Nanobody design against a Modestobacter immunity protein

The starting design is a 125-residue nanobody (VHH) with no reliably predicted position on its target, an Immunity protein 35 domain-containing protein from an unclassified Modestobacter.

Target sequence, possibly one domain of the protein: MAISMEQARTVLAAAKSEAADAEHFTGERLDGGWVFTWSADGDVPLGTTTWVVADNGAVRPLGFRDTPQSALAALGAG

Starting nanobody: QVQLQESGGGLVQPGGSLRLSCAASGFTDSLKAMGWFRQAPGKEREFVAASILAVDLTNYADSVKGRFTISTDNAKNTVYLQMNSLNSGDTAVYYCAAIGDSYYIGFGEGGFNYWGQGTQVTVSS

The predicted pose of the binder on its target:
Amino acid sequence: MAISMEQARTVLAAAKSEAADAEHFTGERLDGGWVFTWSADGDVPLGTTTWVVADNGAVRPLGFRDTPQSALAALGAG
Amino acid sequence: QVQLQESGGGLVQPGGSLRLSCAASGFTDSLKAMGWFRQAPGKEREFVAASILAVDLTNYADSVKGRFTISTDNAKNTVYLQMNSLNSGDTAVYYCAAIGDSYYIGFGEGGFNYWGQGTQVTVSS
Repeated sequence: MAISMEQARTVLAAAKSEAADAEHFTGERLDGGWVFTWSADGDVPLGTTTWVVADNGAVRPLGFRDTPQSALAALGAG
Repeated sequence: QVQLQESGGGLVQPGGSLRLSCAASGFTDSLKAMGWFRQAPGKEREFVAASILAVDLTNYADSVKGRFTISTDNAKNTVYLQMNSLNSGDTAVYYCAAIGDSYYIGFGEGGFNYWGQGTQVTVSS
């Protein structure tokens, strides 16, 4: 079943606490899960990446060849 | 730095039930997920079920949905697998596994950092 943004942030915080911070990352609902993208003003910190959280609770960062949709599909949620 | 100890395996008749337990010890504060894999003779080890500890979210392989239930006792750092309606296809060594040292959570075998020694479940009439 679809998880809420708050559940997704909780799972993400366990993996990468900086990415779960709503002051810096905006969550967006997609088919199969959530994507969290840097949205704060100012320079993007070195090493910042986009994260996805699938509805099954799987979490990973995006690589340069990923789209949020392809990453969520690969994590196996529907 | 995390040790996993399974218990509860054994011989059971078709249609019967069995409950597996897995206790985690060591530096368990870093654990993000706990679950179970199984390996039947001549087959690759396959995912059975897992629980995401922070949100108590559970995942099951299609072959066990509706028959198996994973649960956790966070106070004891223990995960359980209640196996009902067992059939011969469930015969396998069952391994407890955990995710603790990864920046990401995935349910493929390679995503799990810690493994138990396994407990045999045999379903035969």

All structures and effects here come from computational prediction, with nothing measured in a laboratory. Numbering runs sequentially along each chain and follows no antibody scheme. Each variant is made from, and compared with, the best design so far, called the parent sequence. CDR1, CDR2 and CDR3 are the nanobody's binding loops.

1. N59I replaces a CDR2 amide with a branched hydrocarbon, and Y103F removes a hydroxyl in CDR3. With the parent unplaced, neither old residue has assignable contacts. The variant ranks lower. It also lacks a dependable pose, so no contact explains the decline.

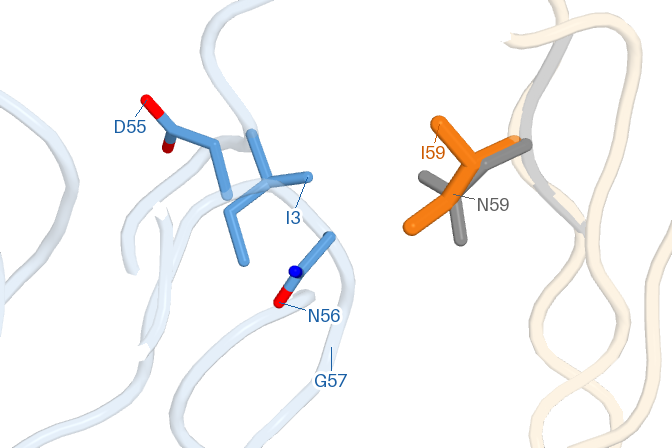
N59I with target Ile3, Asp55, Asn56 and Gly57; close-ups show the old side chain in gray, the new in orange and target residues in blue. Only one of the repeated predictions is pictured each time, with dashes for its possible hydrogen bonds; the text follows the consensus of the predictions, so the two can differ.

2. L57V in CDR2 and Y104V in CDR3 put valine in place of two larger residues whose partners are undefined. The predicted effect is negative. Both substitutions reduce the surface available for packing, but the complex is still too uncertain to show whether that matters.

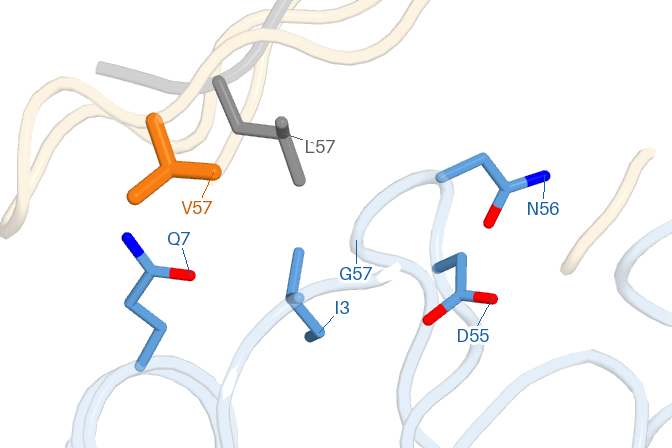
L57V with target Ile3, Gln7 and Asp55 to Gly57.

3. V55L in CDR2 and F107W in CDR3 enlarge two hydrophobic residues, again without established contacts. This pair ranks worse. Added bulk here does not settle the nanobody on the target, and the cause of the loss is unclear.

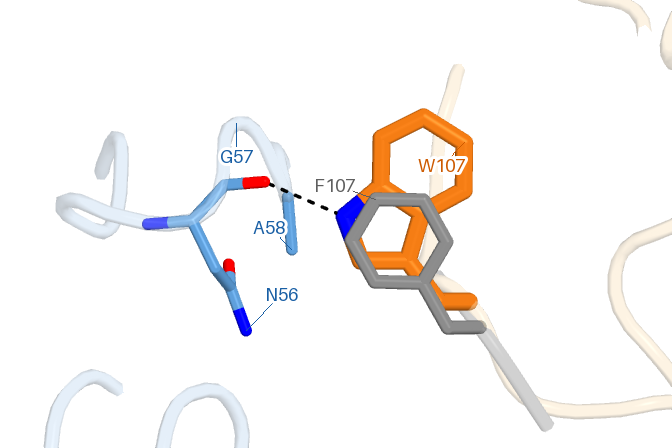
F107W beside target Asn56, Gly57 and Ala58.

4. I52R adds a positive charge to CDR2, while Y104I removes a ring and G106P restricts the backbone in CDR3. The old residues have no reliable partners. The variant is expected to be a weaker binder. Its placement remains doubtful, and the three effects cannot be separated.

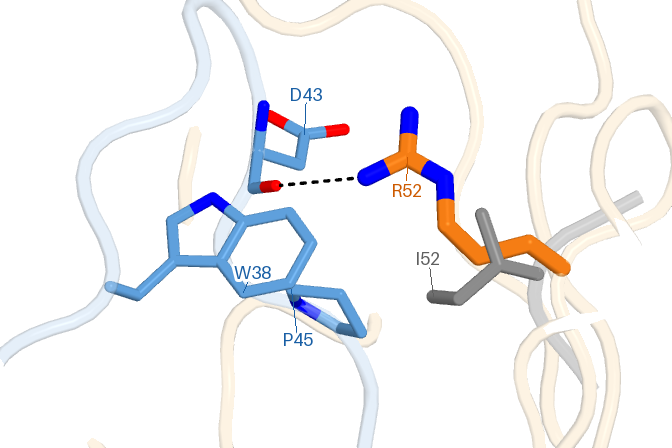
I52R with target Trp38, Asp43 and Pro45.

5. D29S removes a negative charge from CDR1, and I52V trims one carbon from a CDR2 side chain, still in the unplaced starting design. The variant ranks higher and becomes the parent sequence. A credible pose emerges, with Val52 resting against target Val11 and Gly57, while Ser29 has no consistent partner. Valine may fit better between the target's helix and strand, although either substitution could account for the gain.

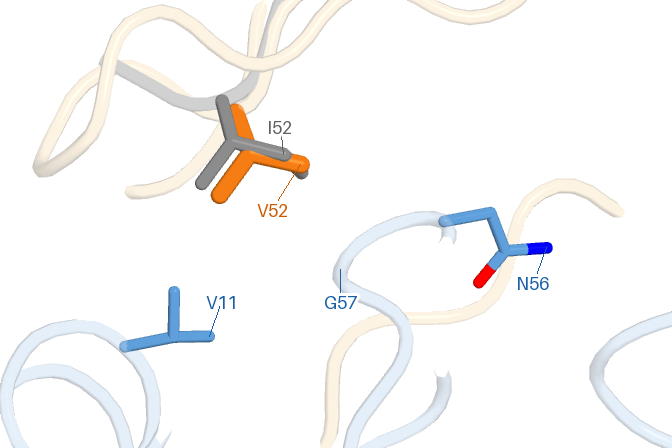
I52V with target Val11, Asn56 and Gly57.

6. V55I and D56G in CDR2 accompany S102T in CDR3. Binder Val55 lies against Gln7, Thr10 and Val11 of the target helix, Asp56 has no lasting contact, and Ser102 grazes target Ala15. The set is predicted to stabilize the complex, and all three substitutions carry forward. Each new residue keeps its predecessor's contact pattern. Isoleucine may cover the helix more fully, or glycine may let the loop relax, but neither is tested alone.

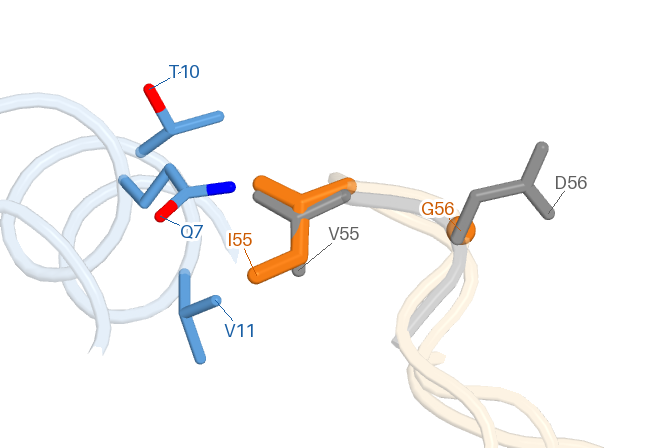
V55I and D56G with target Gln7, Thr10 and Val11.

7. L57P is paired with I105L. Binder Leu57 meets target Asn56, while Ile105 lies on target Ala58 and Val59 and forms a backbone-to-backbone hydrogen bond with the latter. The variant ranks far worse and loses its defined pose. Proline may distort CDR2, and leucine, lacking isoleucine's beta branch, may be less suited to pairing with a strand.

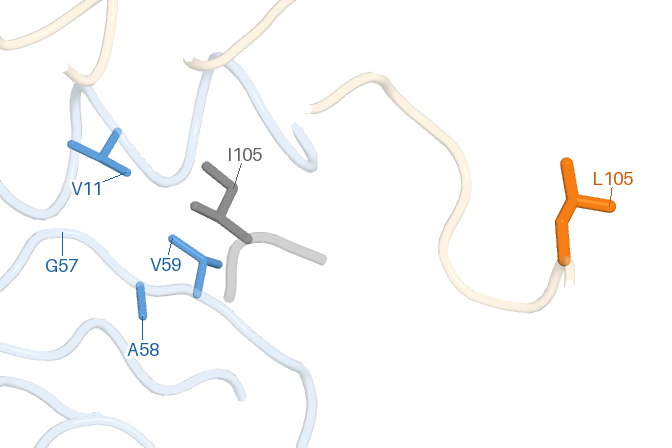
I105L with target Val11 and Gly57 to Val59.

8. Y103N exchanges a CDR3 ring that contacts target Ala15, Trp51 and Pro61 for a small amide. The ranking is essentially unchanged, and the parent sequence stays. Asn103 retains only Trp51; elsewhere, binder Val52 loses target Val11 and binder Phe107 loses target Gly57. Despite its several neighbors, the tyrosine ring appears dispensable.

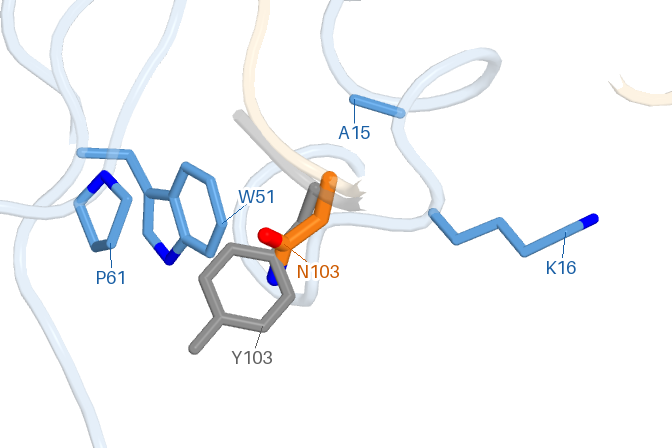
Y103N among target Ala15, Lys16, Trp51 and Pro61.

9. L57V shortens the leucine on target Asn56, and Y104D replaces the tyrosine lying against target Arg60 with an acid. The predicted effect is strongly negative, and the nanobody can no longer be placed reliably. Aspartate near arginine might suggest a salt bridge, but any such benefit seems outweighed by lost packing at one or both positions.

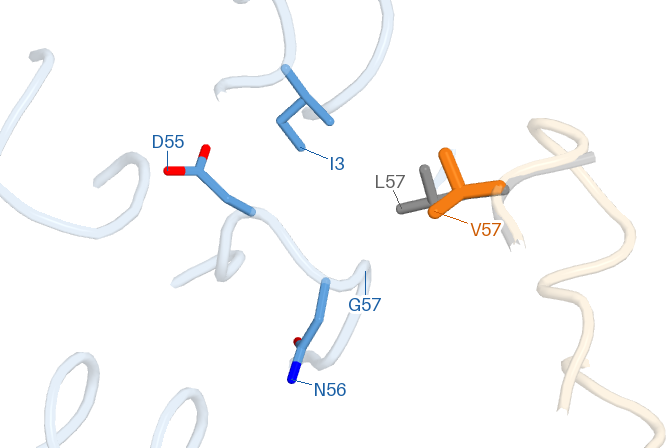
L57V with target Ile3 and Asp55 to Gly57.

10. F107Y and G111A add a hydroxyl and a methyl to CDR3. Binder Phe107 covers target Asn56, Gly57 and Ala58, whereas Gly111 has no regular partner. The variant ranks about level with the parent and is not kept. Tyr107 packs against target Asn56 and hydrogen bonds to its backbone but gives up the other contacts, and binder Val52 loses target Val11. The new bond may merely offset the lost packing.

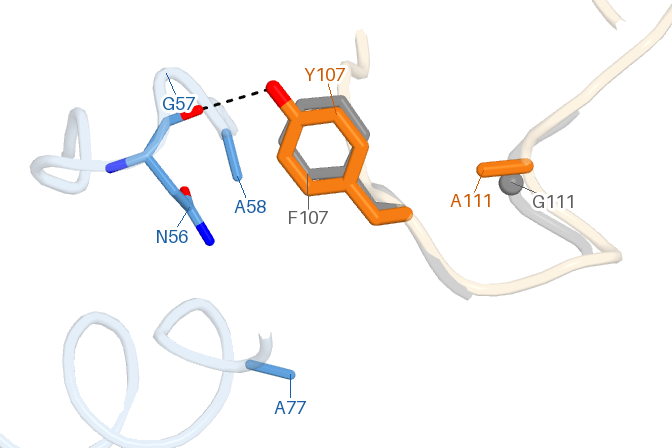
F107Y and G111A with target Asn56 to Ala58 and Ala77.

11. A54G and L57G strip two side chains from CDR2. Binder Ala54 brushes target Thr10, Val11 and Ala14, and Leu57 leans on target Asn56. A much weaker binder is expected, with no trustworthy pose. The glycines remove packing surface and, with Gly56 already in the loop, may leave CDR2 too flexible.

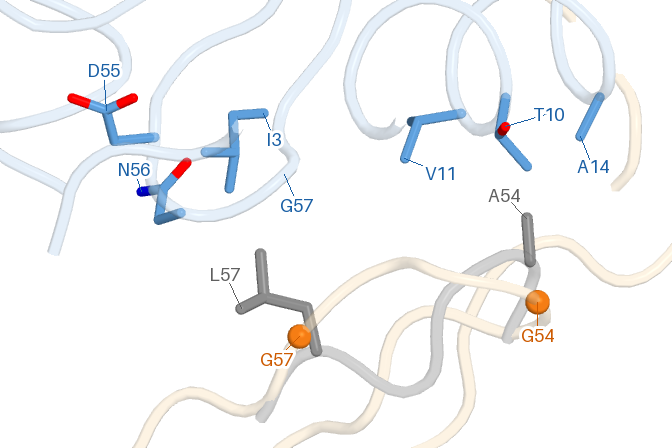
A54G and L57G with target Ile3, Thr10, Val11, Ala14 and Asn56.

12. L57V and F107Y alter two binder residues that share target Asn56, with Phe107 also reaching Gly57 and Ala58. The combination ranks far lower, and its placement is uncertain. Because F107Y is tolerated alongside G111A in variant 10, suspicion falls mainly on the shorter side chain at position 57.

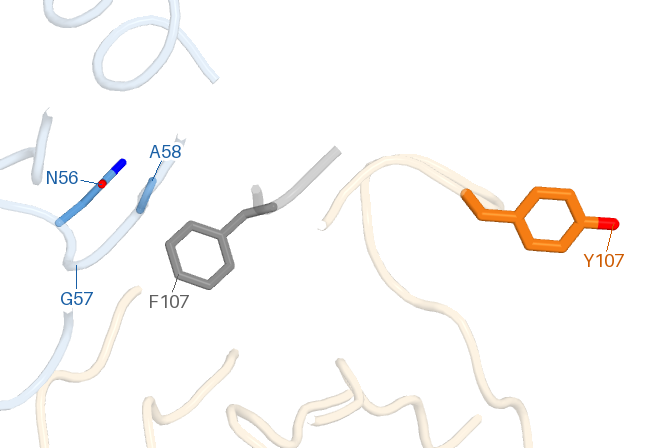
F107Y beside target Asn56, Gly57 and Ala58.

13. L57A alone cuts the side chain against target Asn56 down to a methyl. It is predicted to destabilize the complex greatly, and no clear pose survives. This isolates the importance of binder position 57. Leucine's reach is probably needed against the target loop, consistent with the losses in variants carrying valine, proline or glycine there.

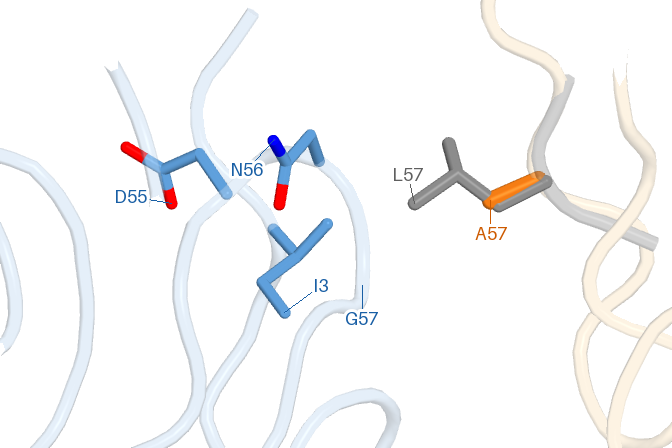
L57A with target Ile3 and Asp55 to Gly57.

14. V52H and T102L enlarge the binder valine on target Val11 and Gly57 and the threonine that just reaches target Ala15. The variant ranks much worse, leaving no contacts that can be trusted. A polar ring may fit poorly in the valine's space, though Leu102 could also be responsible.

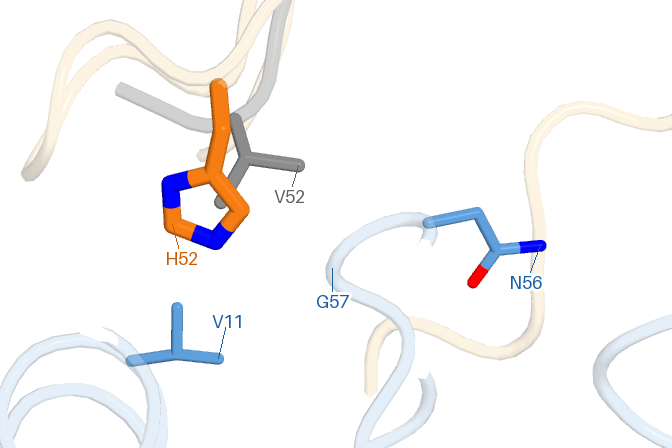
V52H with target Val11, Asn56 and Gly57.

15. A54S adds a hydroxyl to the alanine skimming target Thr10, Val11 and Ala14, while I55V shortens the isoleucine on target Gln7, Thr10 and Val11. The predicted effect is negative. Ser54 keeps the light contacts, but Val55 misses Gln7, and binder Leu57 leaves target Asn56. This suggests that isoleucine helps seat CDR2, although the serine may contribute to the loss.

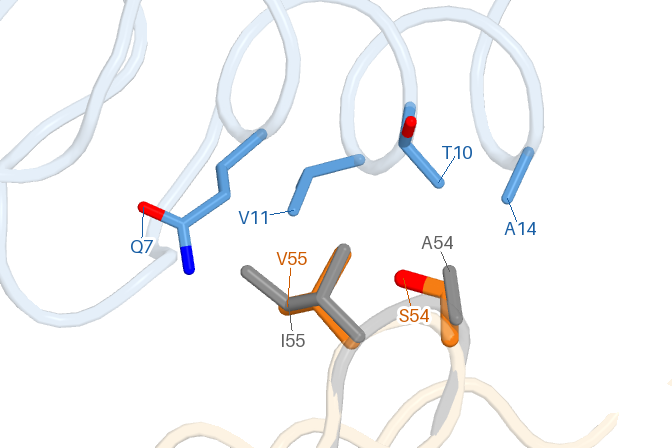
A54S and I55V with target Gln7, Thr10, Val11 and Ala14.

16. G106L gives a side chain to a CDR3 glycine in marginal contact with target Ala58. The variant ranks better and is the new parent sequence. Leu106 packs against target Arg60, while binder Val52 loses target Gly57. Arginine has a hydrocarbon stem beneath its charged tip, and covering it plausibly extends the interface along the target strand. Replacing glycine may also steady the loop.

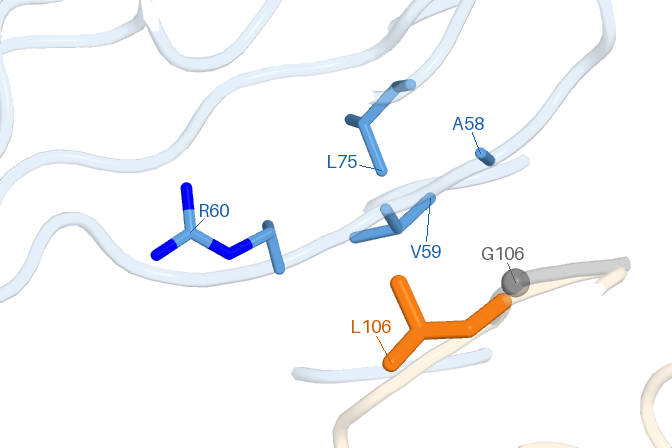
G106L with target Ala58, Val59, Arg60 and Leu75.

17. A33V enlarges a CDR1 residue with no persistent target contact, and Y103N replaces a tyrosine that now lies on target Lys16 and Trp51. This variant is expected to be a stronger binder, and both substitutions are kept. Val33 gains no steady partner, and Asn103 only skims target Ala15, Lys16, Trp51 and Val59, so contacts do not explain the gain. The neutral result of variant 8 points toward Val33, perhaps as loop support, but the parent has since changed and asparagine may now help.

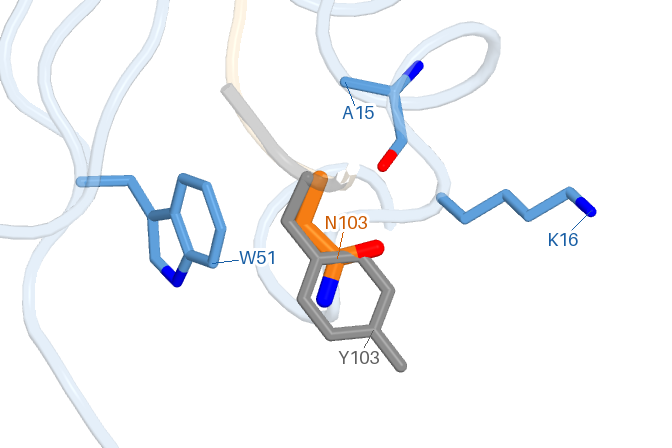
Y103N with target Ala15, Lys16 and Trp51.

18. G111A, this time alone, adds a methyl at a CDR3 position that does not consistently meet the target. The variant ranks lower. Ala111 makes no stable contact either, so the loop may prefer a backbone shape that glycine adopts more easily. In variant 10, F107Y or the different parent may have masked that cost.

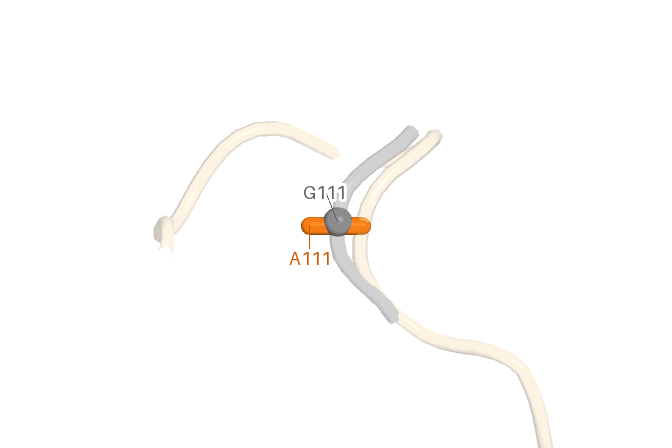
G111A, with no target residue near enough to draw.

19. F112Y adds a hydroxyl to a CDR3 ring with no sustained target contact. The substitution is predicted to destabilize the complex severely, and the pose becomes unreliable. Direct contacts offer no explanation. Phenylalanine may pack within the nanobody to position CDR3, in a place unsuited to a polar group.

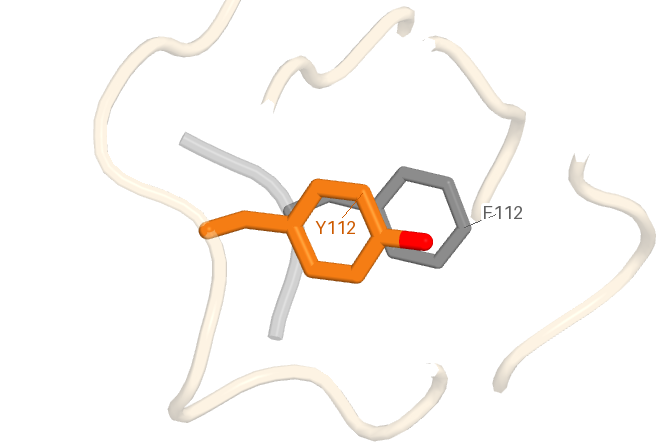
F112Y, with no target residue within drawing range.

The best design is variant 17, which carries D29S, A33V, I52V, V55I, D56G, S102T, Y103N and G106L. It ranks far higher than the start, and its predicted interface is moderately confident.

Final nanobody: QVQLQESGGGLVQPGGSLRLSCAASGFTSSLKVMGWFRQAPGKEREFVAASVLAIGLTNYADSVKGRFTISTDNAKNTVYLQMNSLNSGDTAVYYCAAIGDTNYILFGEGGFNYWGQGTQVTVSS

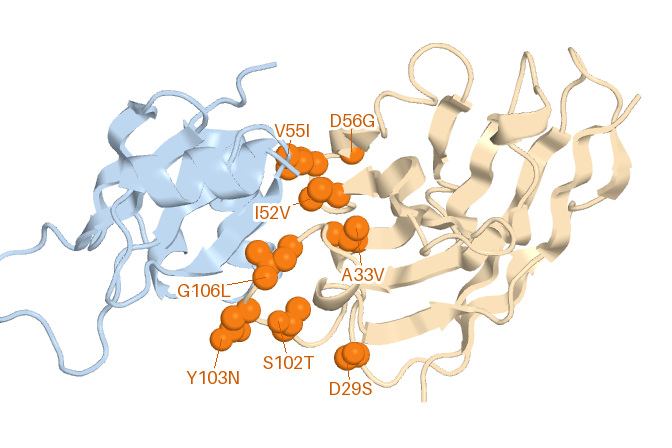
The final complex, with the target in pale blue, the binder in pale orange and side chains that differ from the start as orange spheres.

The predictions favor a binder that lays mostly hydrophobic side chains across the target helix from Gln7 to Ala15 and the loop and strand from Asn56 to Pro61. In CDR2, they favor compact Val52 on target Val11, the longer Ile55 on target Gln7, Thr10 and Val11, and especially Leu57 on target Ile3 and Asn56. Binder Asn59 adds a hydrogen bond to the backbone of target Asn56, and Lys32 of CDR1 lies against target Ala14 and Ala15.

In CDR3, the favored arrangement places aromatic Tyr104 on target Pro61, beta-branched Ile105 on Ala58 and Val59 with a backbone hydrogen bond, aliphatic Leu106 on Arg60, and Phe107 across Asn56 to Ala58. Among these interface preferences, only Leu57 and Leu106 are supported by single substitutions; the others rest on combined changes or modelled contacts. Binder position 103 does not need a ring.

The predictions argue against shortening binder Leu57 and, less certainly, against a large polar residue at position 52 or removal of the ring at 104. They also favor keeping Gly111 and Phe112, where even a small addition is costly despite the absence of steady contact with the target.